# Changing a minibinder against a spider mite CRAL-TRIO protein

The target is a CRAL-TRIO domain-containing protein from the spider mite family, Tetranychidae. The site is a largely helical surface where aromatic and aliphatic side chains lie beside a few polar and charged ones.

Target sequence: MIKDRLTWRKEMSLDTLRYQKFPIEFYQSGGIFEFKHDNDGDPVLYVRSKFNVNIEILSKPLRQFLIFFMDQMDQRFSRERSWGLVFDAQGFGWHNIDFDFLHLIIKILKYYMPWSVKYVIIYEIPWFLESIWKGVQHFIPEDGKRLIRVYNKKTIGETIDPMNMPQVIGGLSKENHIFIPEGVEPATVIGKIELGLNDEEVNRIKKHLAKLDKEMGELIKV

Starting binder, 63 residues: SPKLISKEQFRVLGYGLKNVIAELMELNDDDIRRYEDWVDEQLESDPDEVDLNDFGDFLARLK

This is the structural model for those sequences.
Amino acid sequence: MIKDRLTWRKEMSLDTLRYQKFPIEFYQSGGIFEFKHDNDGDPVLYVRSKFNVNIEILSKPLRQFLIFFMDQMDQRFSRERSWGLVFDAQGFGWHNIDFDFLHLIIKILKYYMPWSVKYVIIYEIPWFLESIWKGVQHFIPEDGKRLIRVYNKKTIGETIDPMNMPQVIGGLSKENHIFIPEGVEPATVIGKIELGLNDEEVNRIKKHLAKLDKEMGELIKV
Amino acid sequence: SPKLISKEQFRVLGYGLKNVIAELMELNDDDIRRYEDWVDEQLESDPDEVDLNDFGDFLARLK
Repeated sequence: MIKDRLTWRKEMSLDTLRYQKFPIEFYQSGGIFEFKHDNDGDPVLYVRSKFNVNIEILSKPLRQFLIFFMDQMDQRFSRERSWGLVFDAQGFGWHNIDFDFLHLIIKILKYYMPWSVKYVIIYEIPWFLESIWKGVQHFIPEDGKRLIRVYNKKTIGETIDPMNMPQVIGGLSKENHIFIPEGVEPATVIGKIELGLNDEEVNRIKKHLAKLDKEMGELIKV
Repeated sequence: SPKLISKEQFRVLGYGLKNVIAELMELNDDDIRRYEDWVDEQLESDPDEVDLNDFGDFLARLK
């Protein structure tokens, strides 16, 4: 475990990750965001499976972006049950199971375990993964296993009132879930320098963002 | 109660989840061979469907 954790830290560049710049398009995609609070008044971080851009070079920057957000949460709320994490698995069907996303979740739970997190919600897991989950869950370390909650739209209200959830997750809040910090630059400016992207890969990011906007039918405000 | 899926659906899950399960459970090479053998056995057996509860039970005892 300690050796694997050190290997993971090197692969993800964790020592410098706090200073990493990410393109504005990653924020605009709505795949990773903080939104309002749970029933106890504590903040919630959402990670959506629909954030996946099907380009292998982008899989590492997206993993780093997620870890960057979780590190920001741990810095704010370290030492106590301070924030919640939601993995949104909506849209998984037989034709689009994202095994790489599932693999990423497992690596995070094993190698980067934010100790200030109150719970990890697996939201809207498809029925065909439920029995598999029951079979493997006891191999998760006990401190991680006690944090995991499996909810659907009907049951998540036990922890997070749907009135405080964004519409993209199936919640009832009309507030915009997109927040873009000051000074964030587009992929056309930092994509090559920070992420090693070429023009085609930058265009794929823009195309993916356009798909997300159309799918929701919601006004995306910057 | 049974949770039945087709062999085609089970092929997608069985092969697609291999690396995820291997990472989660820290499977060695022998464990991975037993996993693959079990998946292949389900695909070759009668009936034409696989019960996902059996898959869960297998994973619980694999190690």

The binder met the target mainly through its first and third helices. Each candidate was built on the current lead, initially this starting design, and compared with it. All structures and shifts in binding described here were computed, not measured.

## Phenylalanine 55 to arginine

The binder's Phe55, in helix 3, packed against target Ile132. The arginine variant was predicted to bind about as strongly, and the lead stood. Arg55 still touched Ile132, suggesting that arginine's long carbon stem could substitute for the ring.

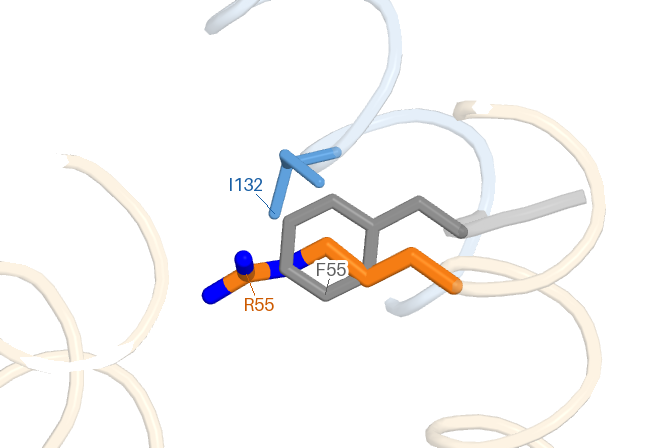
Phenylalanine 55 to arginine beside target Ile132, with the old side chain gray, the new one orange and target residues blue. These views use one predicted model apiece and draw its polar contacts as dashes; the text counts only contacts that most of the models share.

## Lysine 3 to asparagine, isoleucine 5 to threonine, glycine 16 to leucine

Binder Lys3 formed a salt bridge with target Glu130 but also sat near the like-charged Lys134. Binder Ile5 lay against target Trp94 and Trp127, and Gly16 grazed target Phe99. Together, these changes were predicted to hinder binding severely.

The binder shifted, and neither Asn3 nor Thr5 kept a steady contact. Lost hydrophobic cover on the tryptophans or crowding at position 16 could have been responsible.

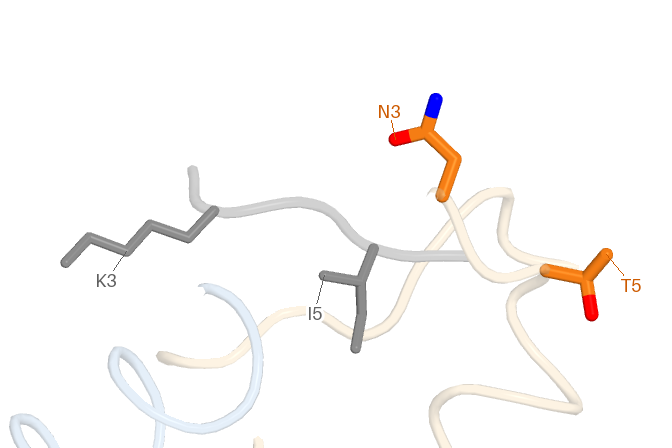
Lysine 3 to asparagine and isoleucine 5 to threonine, with the old binder laid onto the new pose and no target residue near enough to draw.

## Lysine 63 to arginine

The binder's terminal Lys63 only brushed target Phe139. This candidate was expected to bind about as tightly as the current lead and was not adopted. Arg63 settled against the ring, but a contact at a potentially mobile chain end may have been worth little.

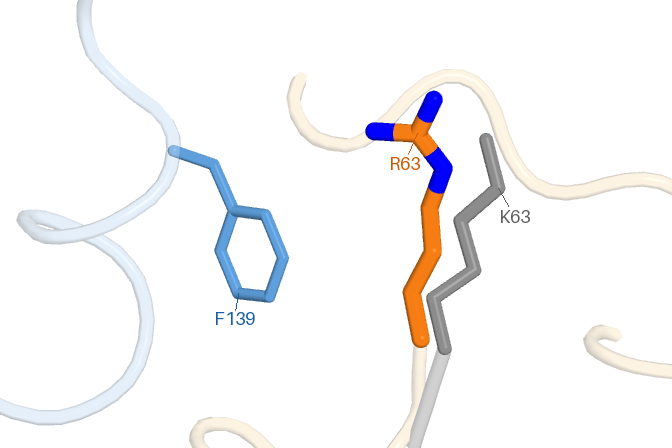
Lysine 63 to arginine beside target Phe139.

## Glycine 16 to valine, glutamate 23 to histidine, leucine 24 to tyrosine

Alongside Gly16, two well-connected helix 1 residues changed. Binder Glu23 hydrogen-bonded to target His103 and Tyr111, while Leu24 nestled against target Ile106, Val136 and Phe139. The predicted consequence for complex formation was a large loss.

No reliable binding arrangement emerged. Bulkier side chains may have prevented the helix from seating, though no single change could be blamed.

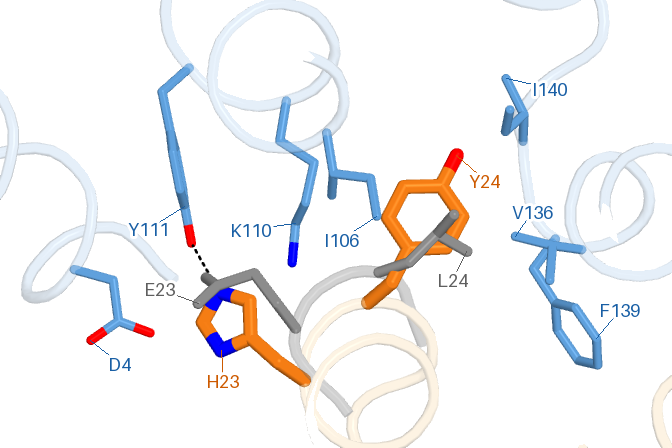
Leucine 24 to tyrosine and glutamate 23 to histidine, with target residues including Ile106, Tyr111, Val136 and Phe139.

## Leucine 13 to isoleucine, leucine 17 to isoleucine, methionine 25 to phenylalanine

Binder Leu13 touched target Trp94 and Phe128, Leu17 touched Phe99 and Ile132, and Met25 touched Phe139. The model expected binding to fall.

All three replacements kept those partners, and Phe25 added target Val136, so the contacts did not readily explain the decline. Isoleucine branches near the backbone and may have suited the helix less well than leucine.

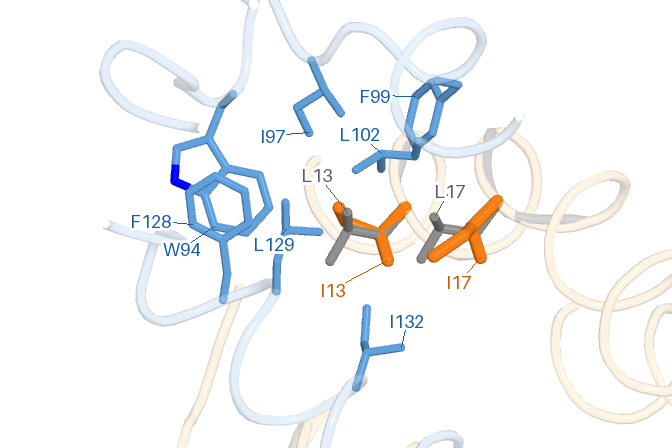
Leucine 13 to isoleucine and leucine 17 to isoleucine, with target residues including Trp94, Phe99, Phe128 and Ile132.

## Leucine 13 to glycine

This candidate changed only binder Leu13, the partner of target Trp94 and Phe128. The variant was predicted to bind less strongly.

Gly13 made only glancing contact with Trp94 and Phe99, and neighboring binder residues Val12 and Leu17 each lost a partner. Removing the side chain likely left a hydrophobic gap and made the helix more flexible.

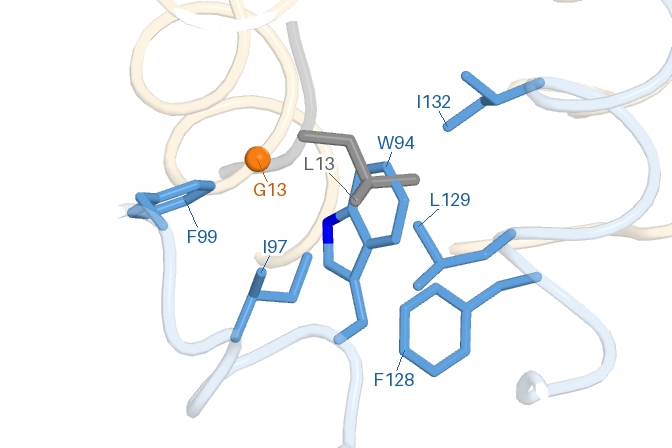
Leucine 13 to glycine, with target residues including Trp94, Phe99 and Phe128.

## Leucine 24 to lysine

Binder Leu24 occupied the patch formed by target Ile106, Val136 and Phe139. Lysine here was predicted to hinder binding greatly.

Lys24 kept all three partners, reached target Ile140 and hydrogen-bonded to the backbone of Phe139. The likely cost was placing a charge in oily surroundings, where a hydrogen bond seldom repays the loss of water.

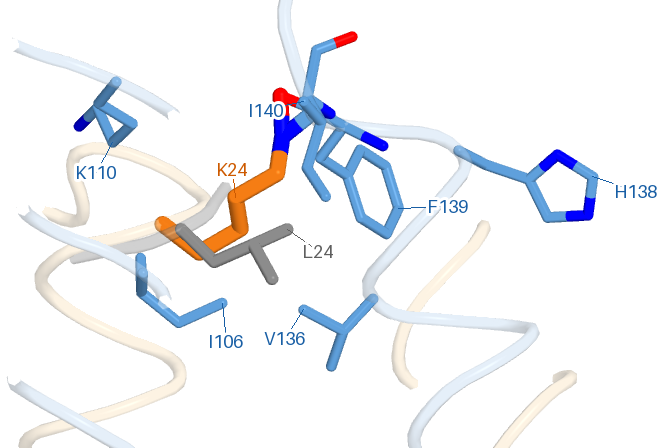
Leucine 24 to lysine, with target residues including Ile106, Val136, Phe139 and Ile140.

## Asparagine 53 to aspartate

Binder Asn53, in helix 3, hydrogen-bonded to target Ser131. The candidate was expected to bind about as tightly as the current lead, which stayed in place. Asp53 preserved the bond, plausibly because either side chain can accept one from a serine hydroxyl.

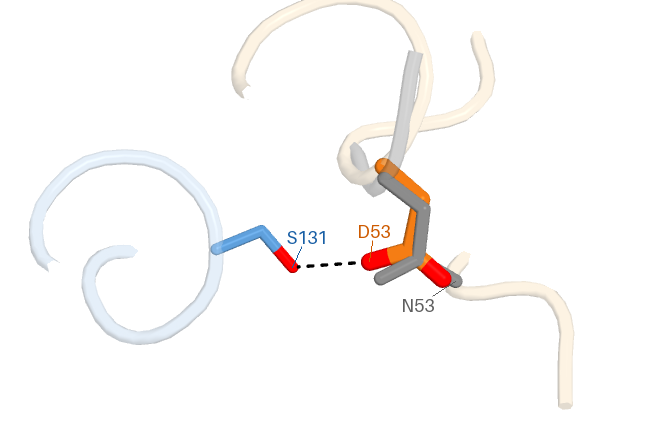
Asparagine 53 to aspartate beside target Ser131.

## Lysine 3 to isoleucine, glutamate 26 to aspartate, leucine 59 to valine

Binder Lys3 lay near target Glu130 and Lys134. Binder Glu26 packed against target Lys110 and formed a salt bridge with it, while Leu59 touched target Ile132 and Val136. The computed result was a gain in binding, and this candidate became the current lead.

Ile3 rested on target Trp127, giving up both the attraction and the repulsion of the lysine. Asp26 kept its salt bridge, and Val59 retained only Val136. Covering the tryptophan may have helped, but the three changes were not tested separately.

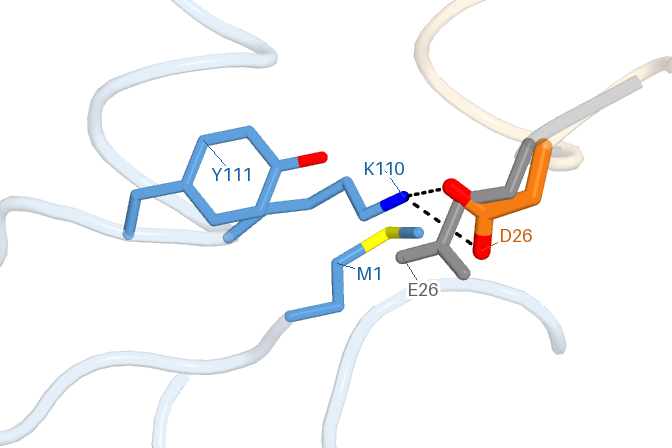
Glutamate 26 to aspartate, with target Met1, Lys110 and Tyr111.

## Alanine 60 to valine

Binder Ala60, in helix 3, sat against target Gly135. For valine, the model expected binding to rise, and the change was carried forward into a new lead.

Val60 only skimmed target Gly135 and Phe139, and binder Ile5 lost touch with Trp127. These contacts did not explain the gain.

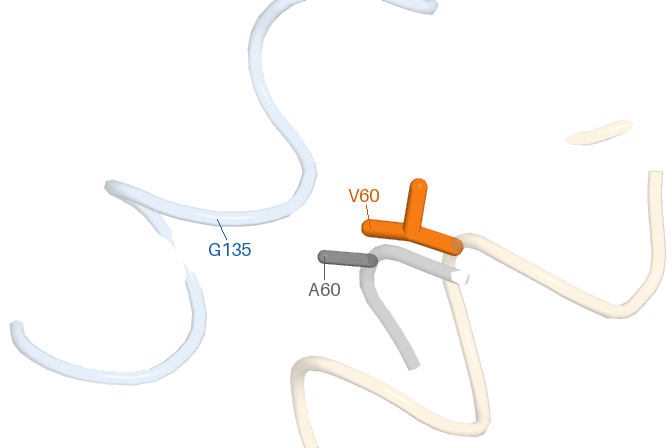
Alanine 60 to valine beside target Gly135.

## Glutamate 23 to aspartate

In the current lead, binder Glu23 hydrogen-bonded to target His103 and Tyr111 and packed against both, as well as Ile106 and Lys107. The aspartate variant was predicted to bind less strongly.

Asp23 kept His103 and a backbone hydrogen bond with target Lys110 but lost the other partners. With the same charge and one carbon fewer, it apparently lacked the reach.

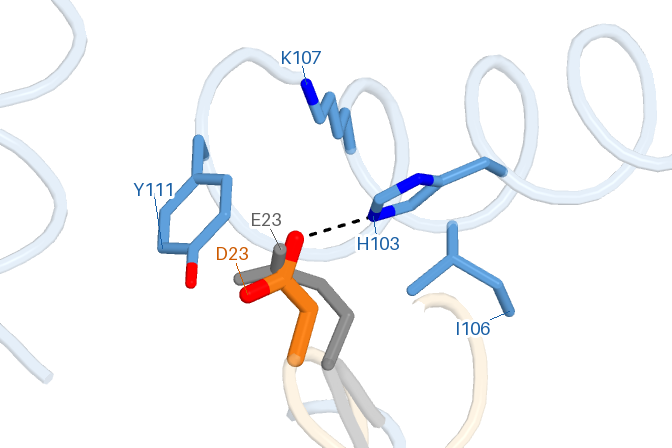
Glutamate 23 to aspartate, with target His103, Ile106, Lys107 and Tyr111.

## Asparagine 19 to proline

Binder Asn19, in helix 1, lay just within reach of target His103. Proline was predicted to be roughly neutral for binding and was not kept. Pro19 made the same faint contact. Proline often disrupts helices, and the contacts did not show why it was tolerated here.

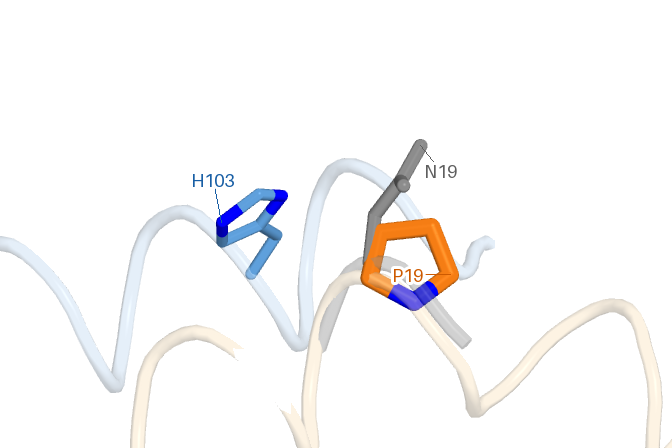
Asparagine 19 to proline beside target His103.

## Leucine 17 to tyrosine, valine 20 to leucine, leucine 24 to aspartate

Binder Leu17 touched target Phe99, Leu129 and Ile132, Val20 touched Leu102 and His103, and Leu24 filled the patch around Val136. This candidate was expected to bind far less tightly than the current lead.

The model could not place the binder with confidence. A charge at position 24 was a plausible cause, given the lysine result, but the larger residues at 17 and 20 may also have interfered.

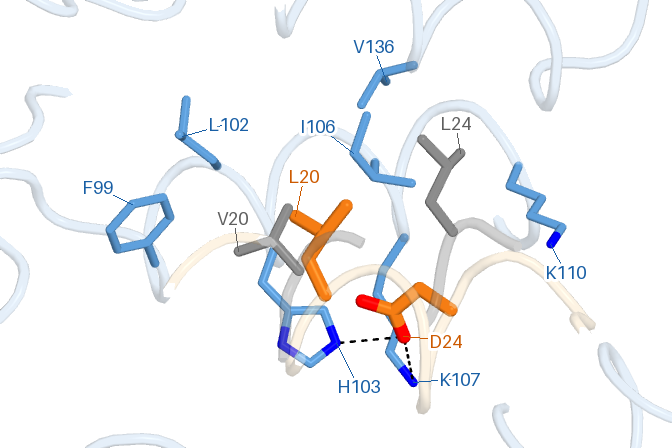
Leucine 24 to aspartate and valine 20 to leucine, with target residues including Leu102, His103, Ile106 and Val136.

## Aspartate 26 to glutamate, leucine 52 to phenylalanine, phenylalanine 55 to lysine

Binder Asp26 paired with target Lys110, while Leu52 and Phe55 held helix 3 against target Phe128 and Ile132, respectively. The modelled effect on complex formation was a steep loss.

Glu26 kept the salt bridge, but the binder moved, and neither Phe52 nor Lys55 held a steady contact. Since arginine had been tolerated at 55, charge alone seemed an insufficient explanation. The two helix 3 changes may have unseated it together.

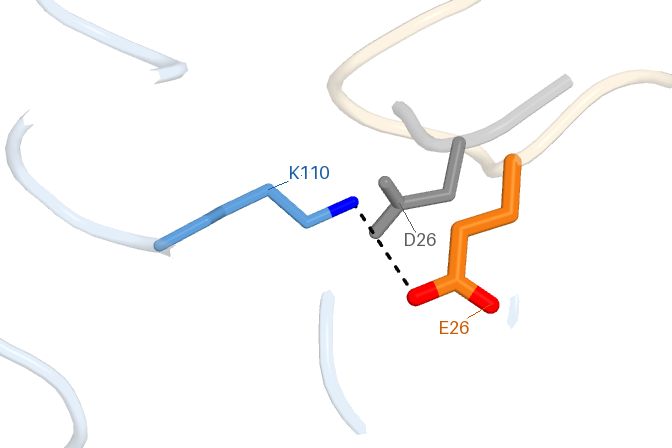
Aspartate 26 to glutamate beside target Lys110, with the old binder laid onto the new pose.

## Glutamine 9 to glutamate, glycine 16 to arginine, glutamate 23 to aspartate

Binder Gln9 leaned on target Trp94, Gly16 grazed Phe99, and Glu23 bridged His103 and Tyr111. The model expected binding to fall sharply.

Glu9 kept Trp94, Arg16 pressed on Phe99, and Asp23 lost Tyr111 while gaining a salt bridge with target Lys107. Binder Val12, Leu13 and Val20 each lost a hydrophobic partner. Aspartate alone had cost less, so Arg16 or Glu9 likely added to the decline.

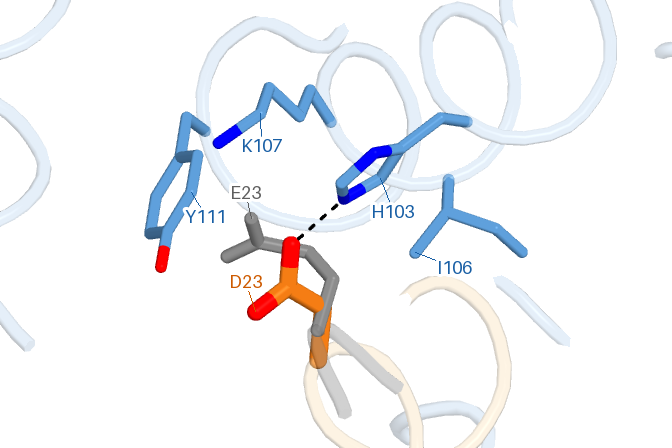
Glutamate 23 to aspartate, with target His103, Ile106, Lys107 and Tyr111.

## Valine 12 to isoleucine, glycine 16 to methionine, asparagine 19 to tyrosine

Binder Val12 packed against target Phe99, while Gly16 and Asn19 lightly touched Phe99 and His103, respectively. The variant was predicted to bind far less strongly.

Met16 and Tyr19 made fuller contact with those partners, but Ile12 lost Phe99, and binder Leu13 and Val20 exchanged partners. The added bulk may have disturbed the fit along helix 1.

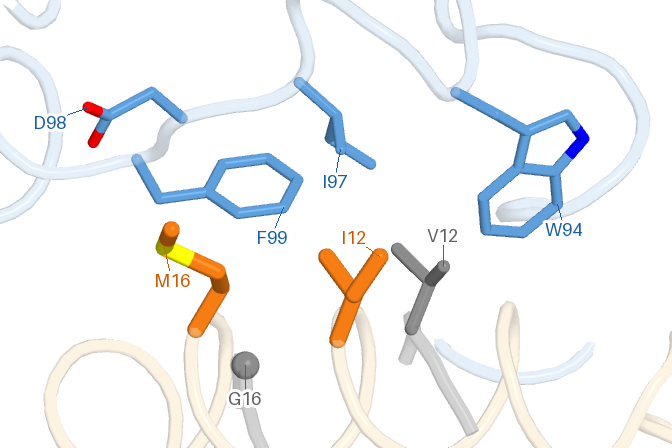
Valine 12 to isoleucine and glycine 16 to methionine, with target Trp94, Ile97, Asp98 and Phe99.

## Glycine 16 to tyrosine, leucine 24 to methionine, methionine 25 to leucine

Binder Gly16 faced target Phe99, and both Leu24 and Met25 touched target Phe139. This combination was predicted to hinder binding heavily.

No dependable structure of the complex resulted. The exchanges at 24 and 25 were chemically mild, making the large ring at 16 the likeliest cause, though an unproven one.

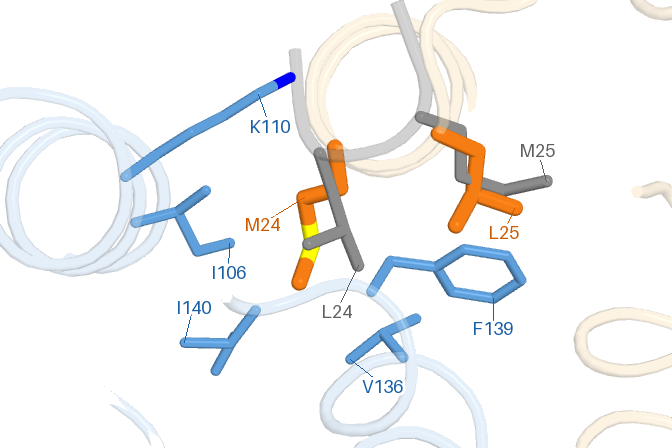
Leucine 24 to methionine and methionine 25 to leucine, with target Ile106, Lys110, Val136, Phe139 and Ile140.

## Isoleucine 5 to phenylalanine, glycine 16 to phenylalanine, glutamate 23 to tyrosine

Binder Ile5 rested on target Trp94, Gly16 skimmed Phe99, and Glu23 linked His103 with Tyr111. The candidate was expected to bind much less tightly than the current lead.

The binder shifted, with Phe5 now on target Phe128 and Phe16 on Phe99 and Leu129. Tyr23 kept His103 but lost Tyr111. The new rings apparently could not all fit the original arrangement.

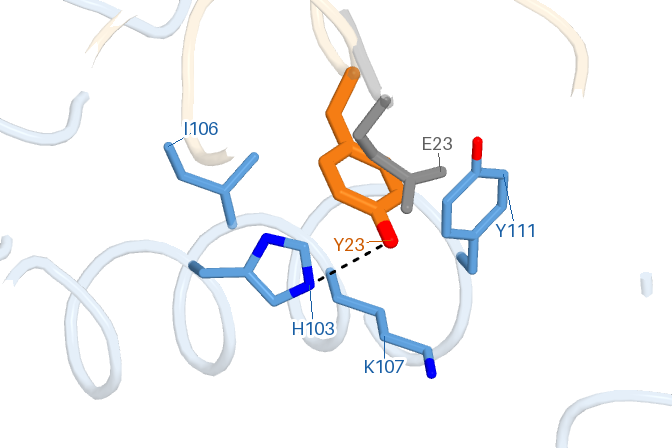
Glutamate 23 to tyrosine, with target His103, Ile106, Lys107 and Tyr111.

## What the predictions favor

The best design carried four changes: lysine 3 to isoleucine, glutamate 26 to aspartate, leucine 59 to valine and alanine 60 to valine. It was predicted to bind more strongly than the starting design, with a confidently modelled interface.

Final sequence: SPILISKEQFRVLGYGLKNVIAELMDLNDDDIRRYEDWVDEQLESDPDEVDLNDFGDFVVRLK

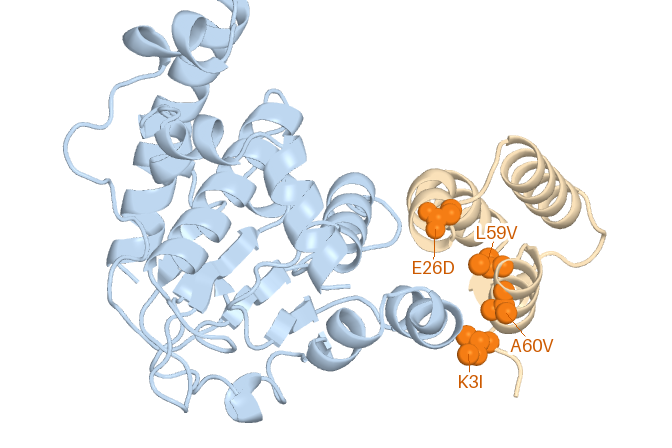
The final complex, with the target pale blue, the binder pale orange and side chains that differ from the start as orange spheres.

The predictions favored a closely fitting, hydrophobic face on helix 1. Binder Leu13 covered target Trp94 and Phe128, while Val12, Leu17 and Val20 lined the surface around target Phe99, Leu102 and Ile132. Binder Leu24 filled the patch of target Ile106, Val136, Phe139 and Ile140. Ahead of the helix, binder Ile3 and Ile5 covered target Trp127 and Trp94. In helix 3, Leu52, Phe55 and Val59 met target Phe128, Ile132 and Val136, and valine was preferred over alanine at 60.

At the polar edge, the model favored a full-length glutamate at binder position 23 to reach target His103 and Tyr111. An acidic residue at 26 paired with target Lys110. Binder positions 19, 53, 55 and 63 each tolerated a substitution.

The predictions argued against a charge at binder position 24, removing the side chain at 13 and shortening the one at 23. They also suggested keeping glycine at 16 opposite target Phe99. Every candidate that enlarged it fared far worse, although always in company with other changes.